Client: The target is a transcriptional regulator from Betaproteobacteria, possibly a single domain: MKRPERERRTLPPDTSTPESVQLDVVEIGARIKRARAALGLTQDALAVLAGSPSKRGIQENESGNTMPGGQIIGTLVCAGVNANWLLTGEGSMLLAELQAATPTAPFETARLQLALEAVEEGLAATSRTMPPDKKAELILAVYDLLDDVDATSKGKILRLVKLAA

The starting minibinder is: NDEDDEEDEEEAEEQLAMLKRMLRILKKFLRVLERYLAELESSEDAGSEEEQEDIAFYRRFRVKIKRHIVRYRIRIALYQ

Predicted structure:
């Protein structure tokens, strides 16, 4: 029979090392509510966006009764919520606020040039023309998609534009 | 005054229409990308280093397109 004395010494009661990562479900719920309100979304709207069958799950998360699932967290992250803040309270609520504290140019000339080249080369390669207003919208859509893409990926982007044209 | 309110409503309707057009473009990109990615992933040549690089790139790009779609859906929902 194994003795109950597997203890070598009393564990230090005040060590700084936590036994596990402890997430505060009540505080996470409060932050979900704040983020949803800051985005201007109703609970129903957030549920639809997250693919939830009803707002009940959102209500339970916000009240602190349940830990939010990955779909709800992912939806808020896609909307610009800082996941570190959402889960731990650390940092700013919105990623745009974090970026504003470390300003970057809102318009990137190289990114626009890549978008223009991809659209014009894609239209030329498929022998297509496009009215100026529709071409401008396509360029803007491609520009939005290139937020972290460098010039070495131009061929892959061009291929996608050709297939979509 | 009423003239300012009418101009604000027209701007909001134009912005909403533009957001919906942008969303339509992104959904088309996603459909095209998912079809192309499925062809790449099912190809017997999927083992080549070049095709593996393409697959990895388009998998990341698919996530990005889906993220932008959600952002546009949120912006549209705020007008309705």
């Amino acid at each position: 029979m194994k003795r109950p004395e597997r203890e070598r010494r009393t564990l230090p009661p005040d060590t700084s090392t936590p036994e596990s990562v402890q997430l505060d479900v009540v505080e996470i719920g409060a932050r979900i509510k704040r983020a949803r309100a800051a985005l201007g979304l109703t609970q129903d709207a957030l549920a639809v966006l997250a693919g939830s069958p009803s707002k009940r799950g959102i209500q339970e998360n916000e009240s602190g009764n349940t830990m939010p699932g990955g779909q709800i967290i992912g939806t808020l992250v896609c909307a610009g919520v800082n996941a570190n803040w959402l889960l731990t309270g650390e940092g700013s609520m919105l990623l745009a606020e974090l970026q504003a504290a470390t300003p970057t140019a809102p318009f990137e000339t190289a990114r626009l040039q890549l978008a223009l080249e991809a659209v014009e080369e894609g239209l030329a390669a498929t022998s297509r023309t496009m009215p100026p207003d529709k071409k401008a919208e396509l360029i803007l859509a491609v520009y939005d998609l290139l937020d972290d893409v460098d010039a070495t990926s131009k061929g892959k982007i061009l291929r996608l534009v050709k297939l979509a044209a | 005054n009423d003239e300012d309110d009418e101009e604000d409503e027209e701007e909001a309707e134009e912005q909403l229409a533009m957001l919906k057009r942008m969303l339509r473009i992104l959904k088309k990109f996603l459909r095209v990308l998912e079809r192309y990615l499925a062809e790449l992933e099912s190809s017997e040549d999927a083992g080549s280093e070049e095709e593996q690089e393409d697959i990895a790139f388009y998998r990341r790009f698919r996530v990005k397109i889906k993220r932008h779609i959600v952002r546009y859906r949120i912006r549209i929902a705020l007008y309705q």

Consultant: All structures and effects on binding here are computed, not measured.

Client: In the binder, Ile25 touches target Glu137, Leu138 and Ala141, Glu53 grazes target Lys156, and Tyr58 hydrogen-bonds to target Arg159 and the Lys156 backbone. How would you characterise the impact of Ile25Val/Glu53Phe/Tyr58Arg on the bound state?

Consultant: It is predicted to be greatly destabilised, with no reliable binding mode. Arginine may be repelled by target Lys156 and Arg159, though no swap is isolated. The starting design remains the incumbent, our best so far.

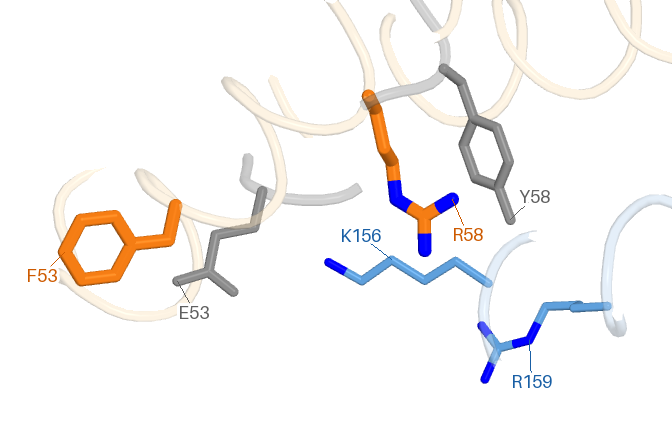
Binder Tyr58Arg/Glu53Phe near target Lys156 and Arg159, with old side chains gray, new ones orange and target residues blue. Here and below, any dashes link polar atoms that lie close in one sampled model; the text counts only contacts that most of the models share.

Client: Binder Phe29 nestles among target Leu138, Val142, Leu145, Leu160, Val161 and Ala164, Tyr58 meets target Lys156 and Arg159, and Arg67 touches target Cys78. Does Phe29Leu/Tyr58Ser/Arg67Glu gain or lose affinity?

Consultant: It loses predicted affinity heavily and cannot be placed with confidence. Shrinking both aromatics probably removes important packing.

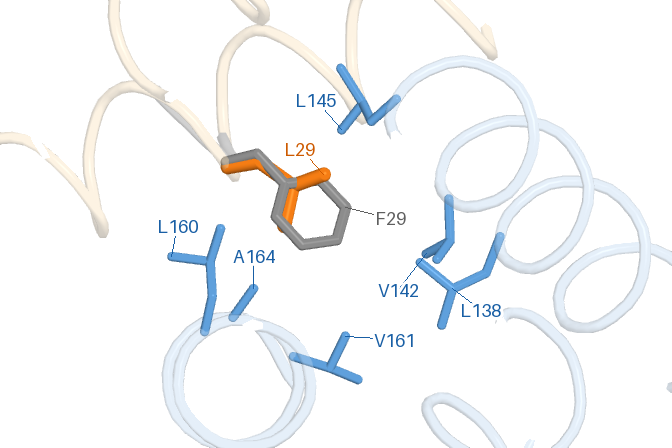
Phe29Leu overlaid on the earlier pose, among target Leu138, Val142, Leu145 and Leu160.

Client: Binder Met22 touches target Glu137, Leu140 and Ala141, while binder Leu26, Phe57 and Phe61 together cover target Leu145, Ser153, Lys156, Ile157 and Leu160. Report the expected outcome of Met22Leu/Leu26Ala/Phe57Leu/Phe61Tyr.

Consultant: Binding is likely much impaired, and no dependable complex emerges. Smaller side chains and an added hydroxyl may suit this largely nonpolar surface poorly.

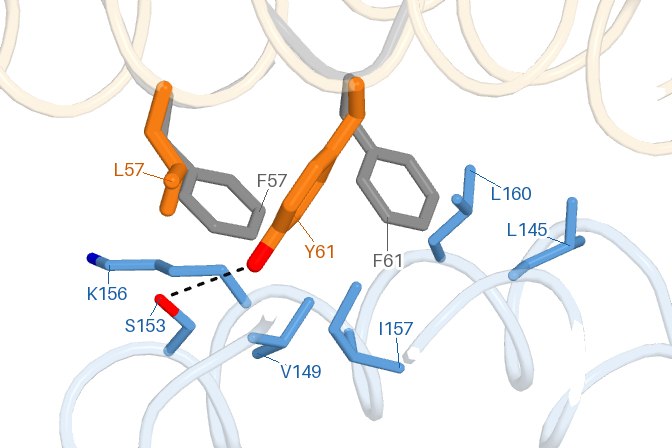
Phe61Tyr/Phe57Leu beside target Leu145, Lys156, Ile157 and Leu160.

Client: Binder His68 touches target Leu145 and hydrogen-bonds to the Asp144 backbone, Ala77 grazes target Leu41, and Leu78 meets target Gly40. How does His68Asn/Ala77Arg/Leu78Ala affect the bound state?

Consultant: It is essentially unaltered in the prediction, so the incumbent stays. Binder Asn68 keeps only target Leu145, Arg77 reaches target Ala45 and Val48, and Ala78 disengages. The lost contacts may be minor or offset.

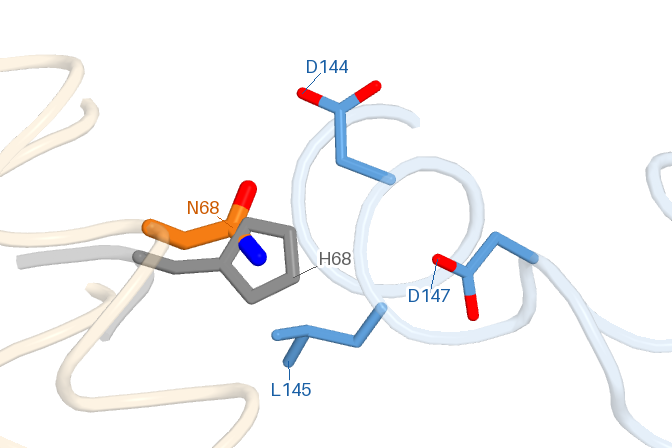
His68Asn beside target Asp144, Leu145 and Asp147.

Client: Binder Met18 has no lasting contact, Phe57 touches target Ser153, Lys156 and Ile157, Ile65 meets target Leu145, and Arg67 meets target Cys78. Does Met18Phe/Phe57Trp/Ile65Ala/Arg67Gly gain or lose affinity?

Consultant: It gains predicted affinity and becomes the incumbent. Binder Phe18 reaches target Glu137 and Leu140, Trp57 lies against target Ser153 and Lys156, and binder Ala65 and Gly67 hardly engage. Binder Tyr36 also gains a hydrogen bond to target Arg159. Added aromatic surface may outweigh the trimmed contacts.

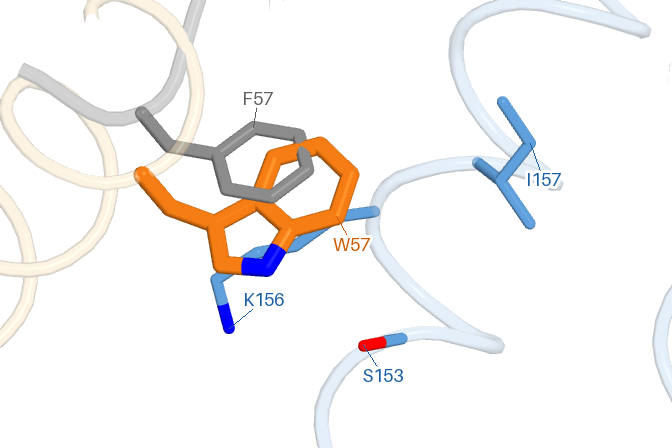
Phe57Trp beside target Ser153, Lys156 and Ile157.

Client: Binder Lys28 hydrogen-bonds to the backbone of target Ala164, and Phe61 touches target Leu145, Ile157 and Leu160. What is expected of Lys28Leu/Phe61Val?

Consultant: Binding is likely improved, and this mutant takes over. Binder Leu28 only brushes target Ala164 and Val61 keeps target Leu145, while Trp57 gains target Leu146 and Ile157. The smaller valine may let its neighbours settle closer, but either swap could be responsible.

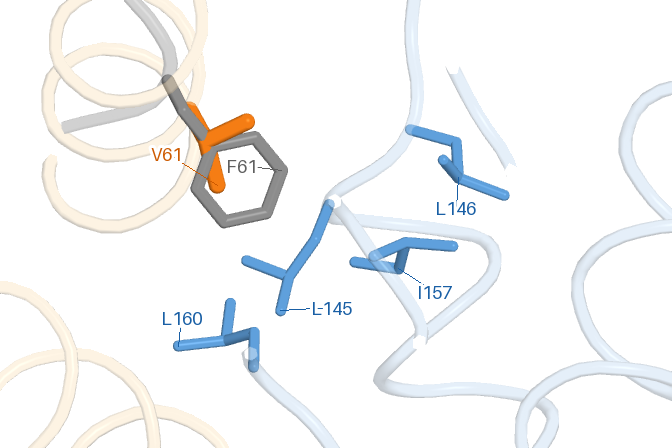
Phe61Val beside target Leu145, Leu146, Ile157 and Leu160.

Client: Binder Leu26 touches target Ala141 and Leu145, Lys64 pairs with target Asp147 but sits near target Arg111, and Val70 meets target Cys78. What does Leu26Phe/Lys64Arg/Val70Ser do to the bound state?

Consultant: The modelled complex is stabilised, making this the incumbent. Binder Phe26 adds contact with target Asp144, while Ser70 nearly disengages. Binder Arg64 keeps the salt bridge and moves a backbone hydrogen bond from target Leu146 to Leu145. Broader packing and less repulsion from target Arg111 may both help.

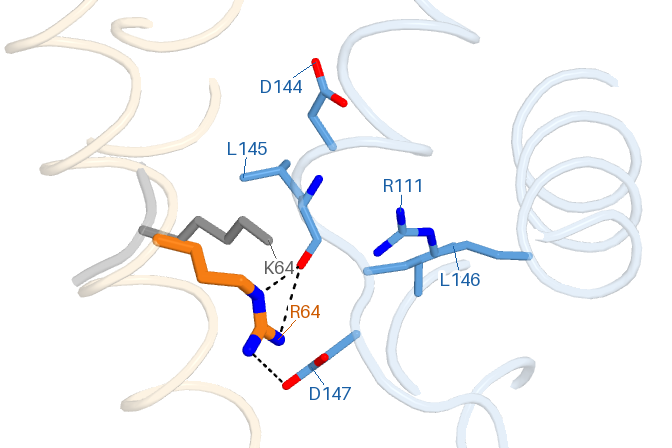
Lys64Arg among target Arg111, Leu145, Leu146 and Asp147.

Client: Binder Glu3 and Glu34 make no stable contact, and His68 hydrogen-bonds to the backbone of target Asp144. Tell me whether Glu3Asp/Glu34Thr/His68Phe gains or loses affinity.

Consultant: Neither; predicted affinity is about unchanged, and the incumbent stands. Binder Phe68 still rests on target Asp144, suggesting that the hydrogen bond is dispensable.

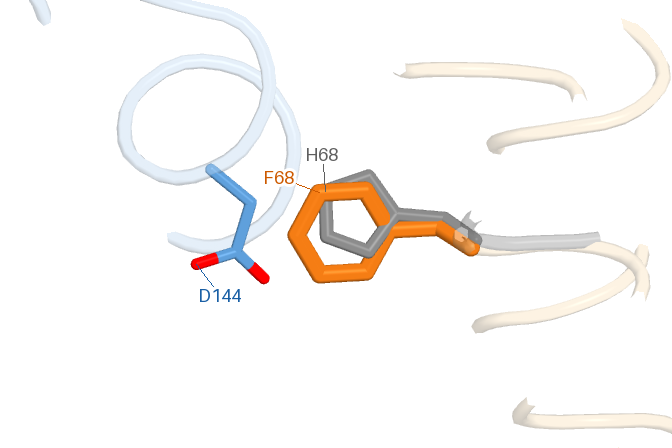
His68Phe beside target Asp144.

Client: Binder His68 meets target Asp144, Arg71 grazes target Cys78, and Leu78 touches target Leu41. Report the expected outcome of His68Phe/Arg71Leu/Leu78Ala.

Consultant: Binding is likely impaired. Binder Phe68 adds target Ala101, Leu71 finds target Leu39 and Leu98, and Ala78 meets target Ala45 and Leu49, but Ile74 loses target Leu49 and Cys78. Since the other swaps appear in neutral mutants, Arg71Leu is the suspect, although its contacts do not explain why.

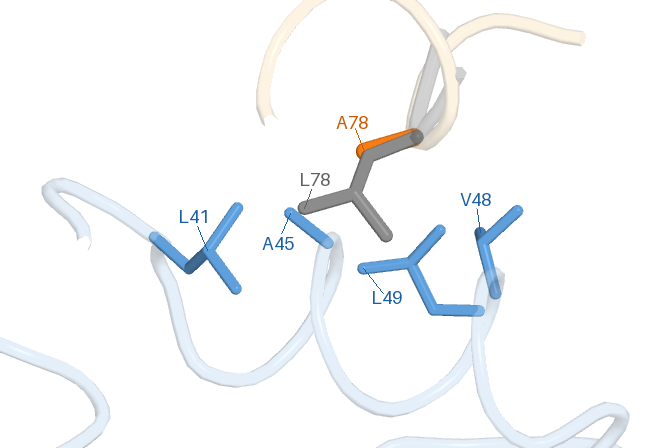
Leu78Ala near target Leu41, Ala45 and Leu49, with the old binder overlaid on the new pose.

Client: Binder Met22 and Phe26 cover the target helix from Glu137 to Leu145, Phe29 fills its hydrophobic site, and Ala77 grazes target Leu49. How does the bound state respond to Met22Phe/Phe26Tyr/Phe29Leu/Ala77Ser?

Consultant: It is predicted to be destabilised. The binder shifts: Phe22 and Ser77 keep similar contacts, and Tyr26 hydrogen-bonds to the backbone of target Ala141, but Leu29 merely skims the surface. Leucine probably underfills the ring's space.

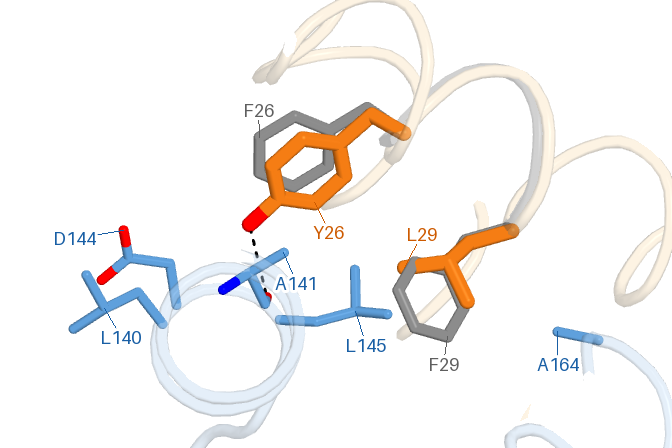
Phe29Leu/Phe26Tyr near target Ala141, Leu145 and Ala164, with the old binder overlaid on the new pose.

Client: Binder Phe29 occupies that same site, Ala65 grazes target Leu145, and Ile74 touches target Leu49, Cys78 and Ala79. Does Phe29Val/Ala65Phe/Ile74Met gain or lose affinity?

Consultant: Predicted affinity falls sharply, with no trustworthy placement. Valine may leave a cavity, while the new phenylalanine could crowd target Leu145.

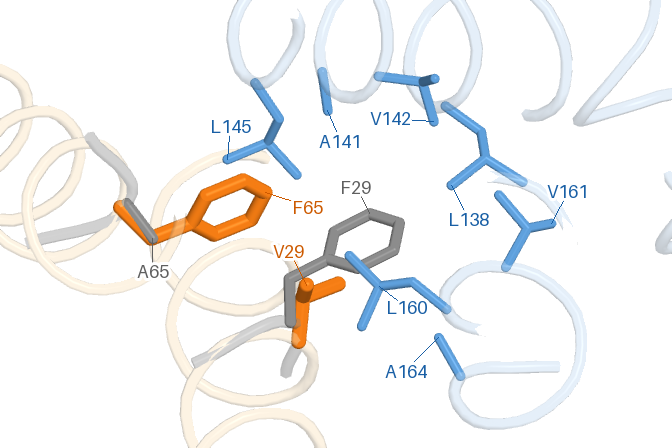
Phe29Val/Ala65Phe overlaid on the earlier pose, near target Leu138, Val142, Leu145 and Leu160.

Client: Binder Glu6 has no regular partner, His68 meets target Asp144, and Leu78 touches target Leu41. How should Glu6Asp/His68Phe/Leu78Ala compare with the incumbent?

Consultant: Binding is likely comparable, so it is not adopted. Binder Phe68 keeps target Asp144, and Ala78 only brushes target Leu39, Gly40 and Leu41. This tolerance further implicates Arg71Leu in the earlier loss.

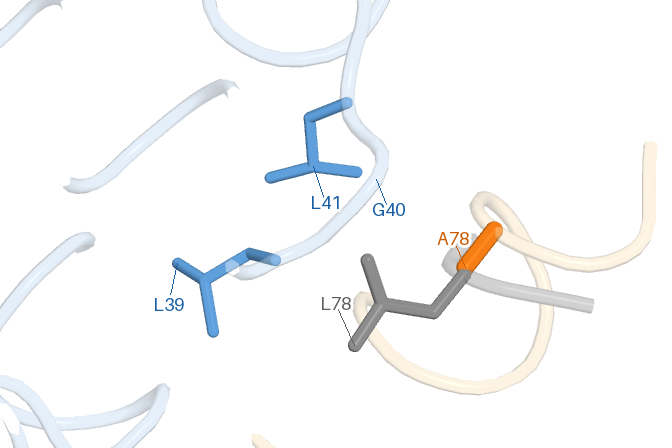
Leu78Ala beside target Leu39, Gly40 and Leu41.

Client: Binder Val32 touches target Leu160, Leu163 and Ala164, while Arg73 has no lasting contact. Characterise the impact of Val32Phe/Arg73Tyr.

Consultant: The computed bound state is destabilised. Binder Tyr73 stays unengaged, Phe32 loses target Leu160, and the binder shifts, separating its Tyr36 from target Leu163. The ring at position 32 is probably too bulky.

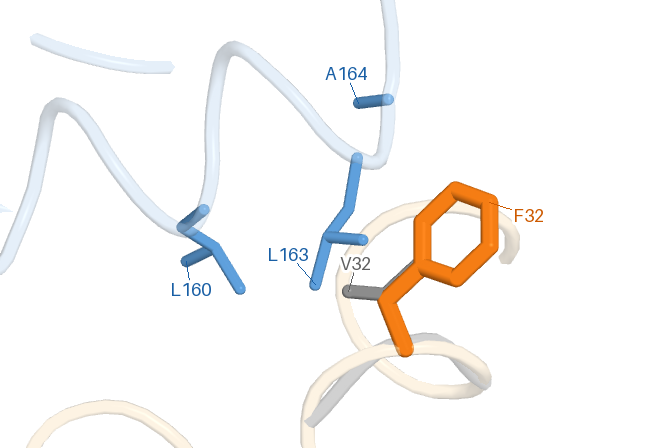
Val32Phe near target Leu160, Leu163 and Ala164, with the old binder overlaid on the new pose.

Client: Binder Ala77 grazes target Leu49, and Leu78 touches target Leu41. Does Ala77Arg/Leu78Ala gain or lose affinity?

Consultant: Neither; expected affinity is about the same, and the incumbent stays. Neither new side chain holds a contact, so this end of the helix seems to contribute little.

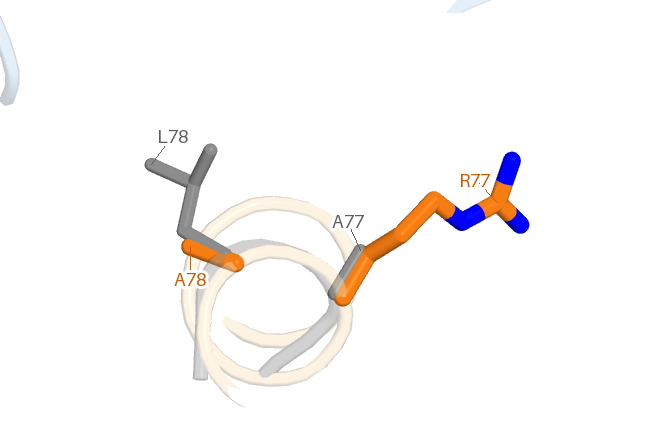
Ala77Arg/Leu78Ala, with the old binder overlaid on the new pose and no target residue close enough to draw.

Client: Binder Phe26 covers target Ala141, Asp144 and Leu145, Phe29 fills its hydrophobic site, and Arg64 pairs with target Asp147. Report the expected outcome of Phe26Glu/Phe29Lys/Arg64Trp.

Consultant: Binding is likely severely impaired. The binder moves, its Glu26 faces the like charge of target Asp144, and its Trp64 disengages. Binder Lys29 forms a salt bridge with target Asp144, which apparently cannot repay the lost hydrophobic burial.

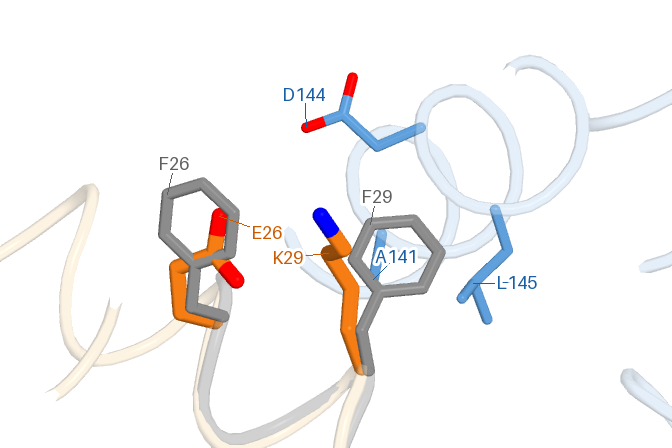
Phe29Lys/Phe26Glu near target Ala141, Asp144 and Leu145, with the old binder overlaid on the new pose.

Client: Which design is best overall?

Consultant: The incumbent, carrying Met18Phe/Leu26Phe/Lys28Leu/Phe57Trp/Phe61Val/Lys64Arg/Ile65Ala/Arg67Gly/Val70Ser, is predicted to bind far better than the start, with a confidently modelled interface. Its sequence is: NDEDDEEDEEEAEEQLAFLKRMLRIFKLFLRVLERYLAELESSEDAGSEEEQEDIAWYRRVRVRAKGHISRYRIRIALYQ

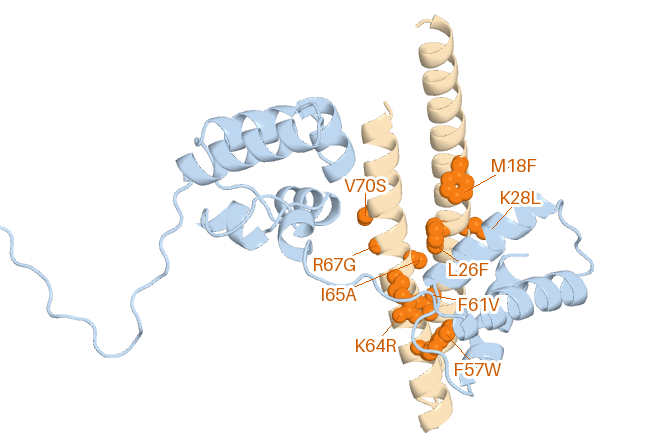
The final complex, with the target pale blue, the binder pale orange and side chains that differ from the start as orange spheres.

Client: What does this target want from a binder?

Consultant: The predictions favor hydrophobic coverage of target Leu138, Ala141, Val142, Leu145, Leu160 and Ala164. On the binder's first helix, that means aromatic Phe26 and Phe29, flanked by Met22, Ile25 and a compact Val32. Every mutant replacing Phe29 fares worse, though always alongside other swaps. At the edges, binder Phe18 and Arg21 meet target Glu137, and binder Tyr36 hydrogen-bonds to target Arg159.

On the second helix, they favor aromatic Trp57 and Tyr58 against target Lys156, a small Val61 against target Leu145, positive Arg64 for target Asp147, and nonpolar Ile74 near target Leu49. Binder positions 68, 77 and 78 tolerate the swaps tried. The predictions argue against shrinking binder position 29, charging 26 or 29, enlarging 32 or removing the ring at 58, and more tentatively against leucine at 71.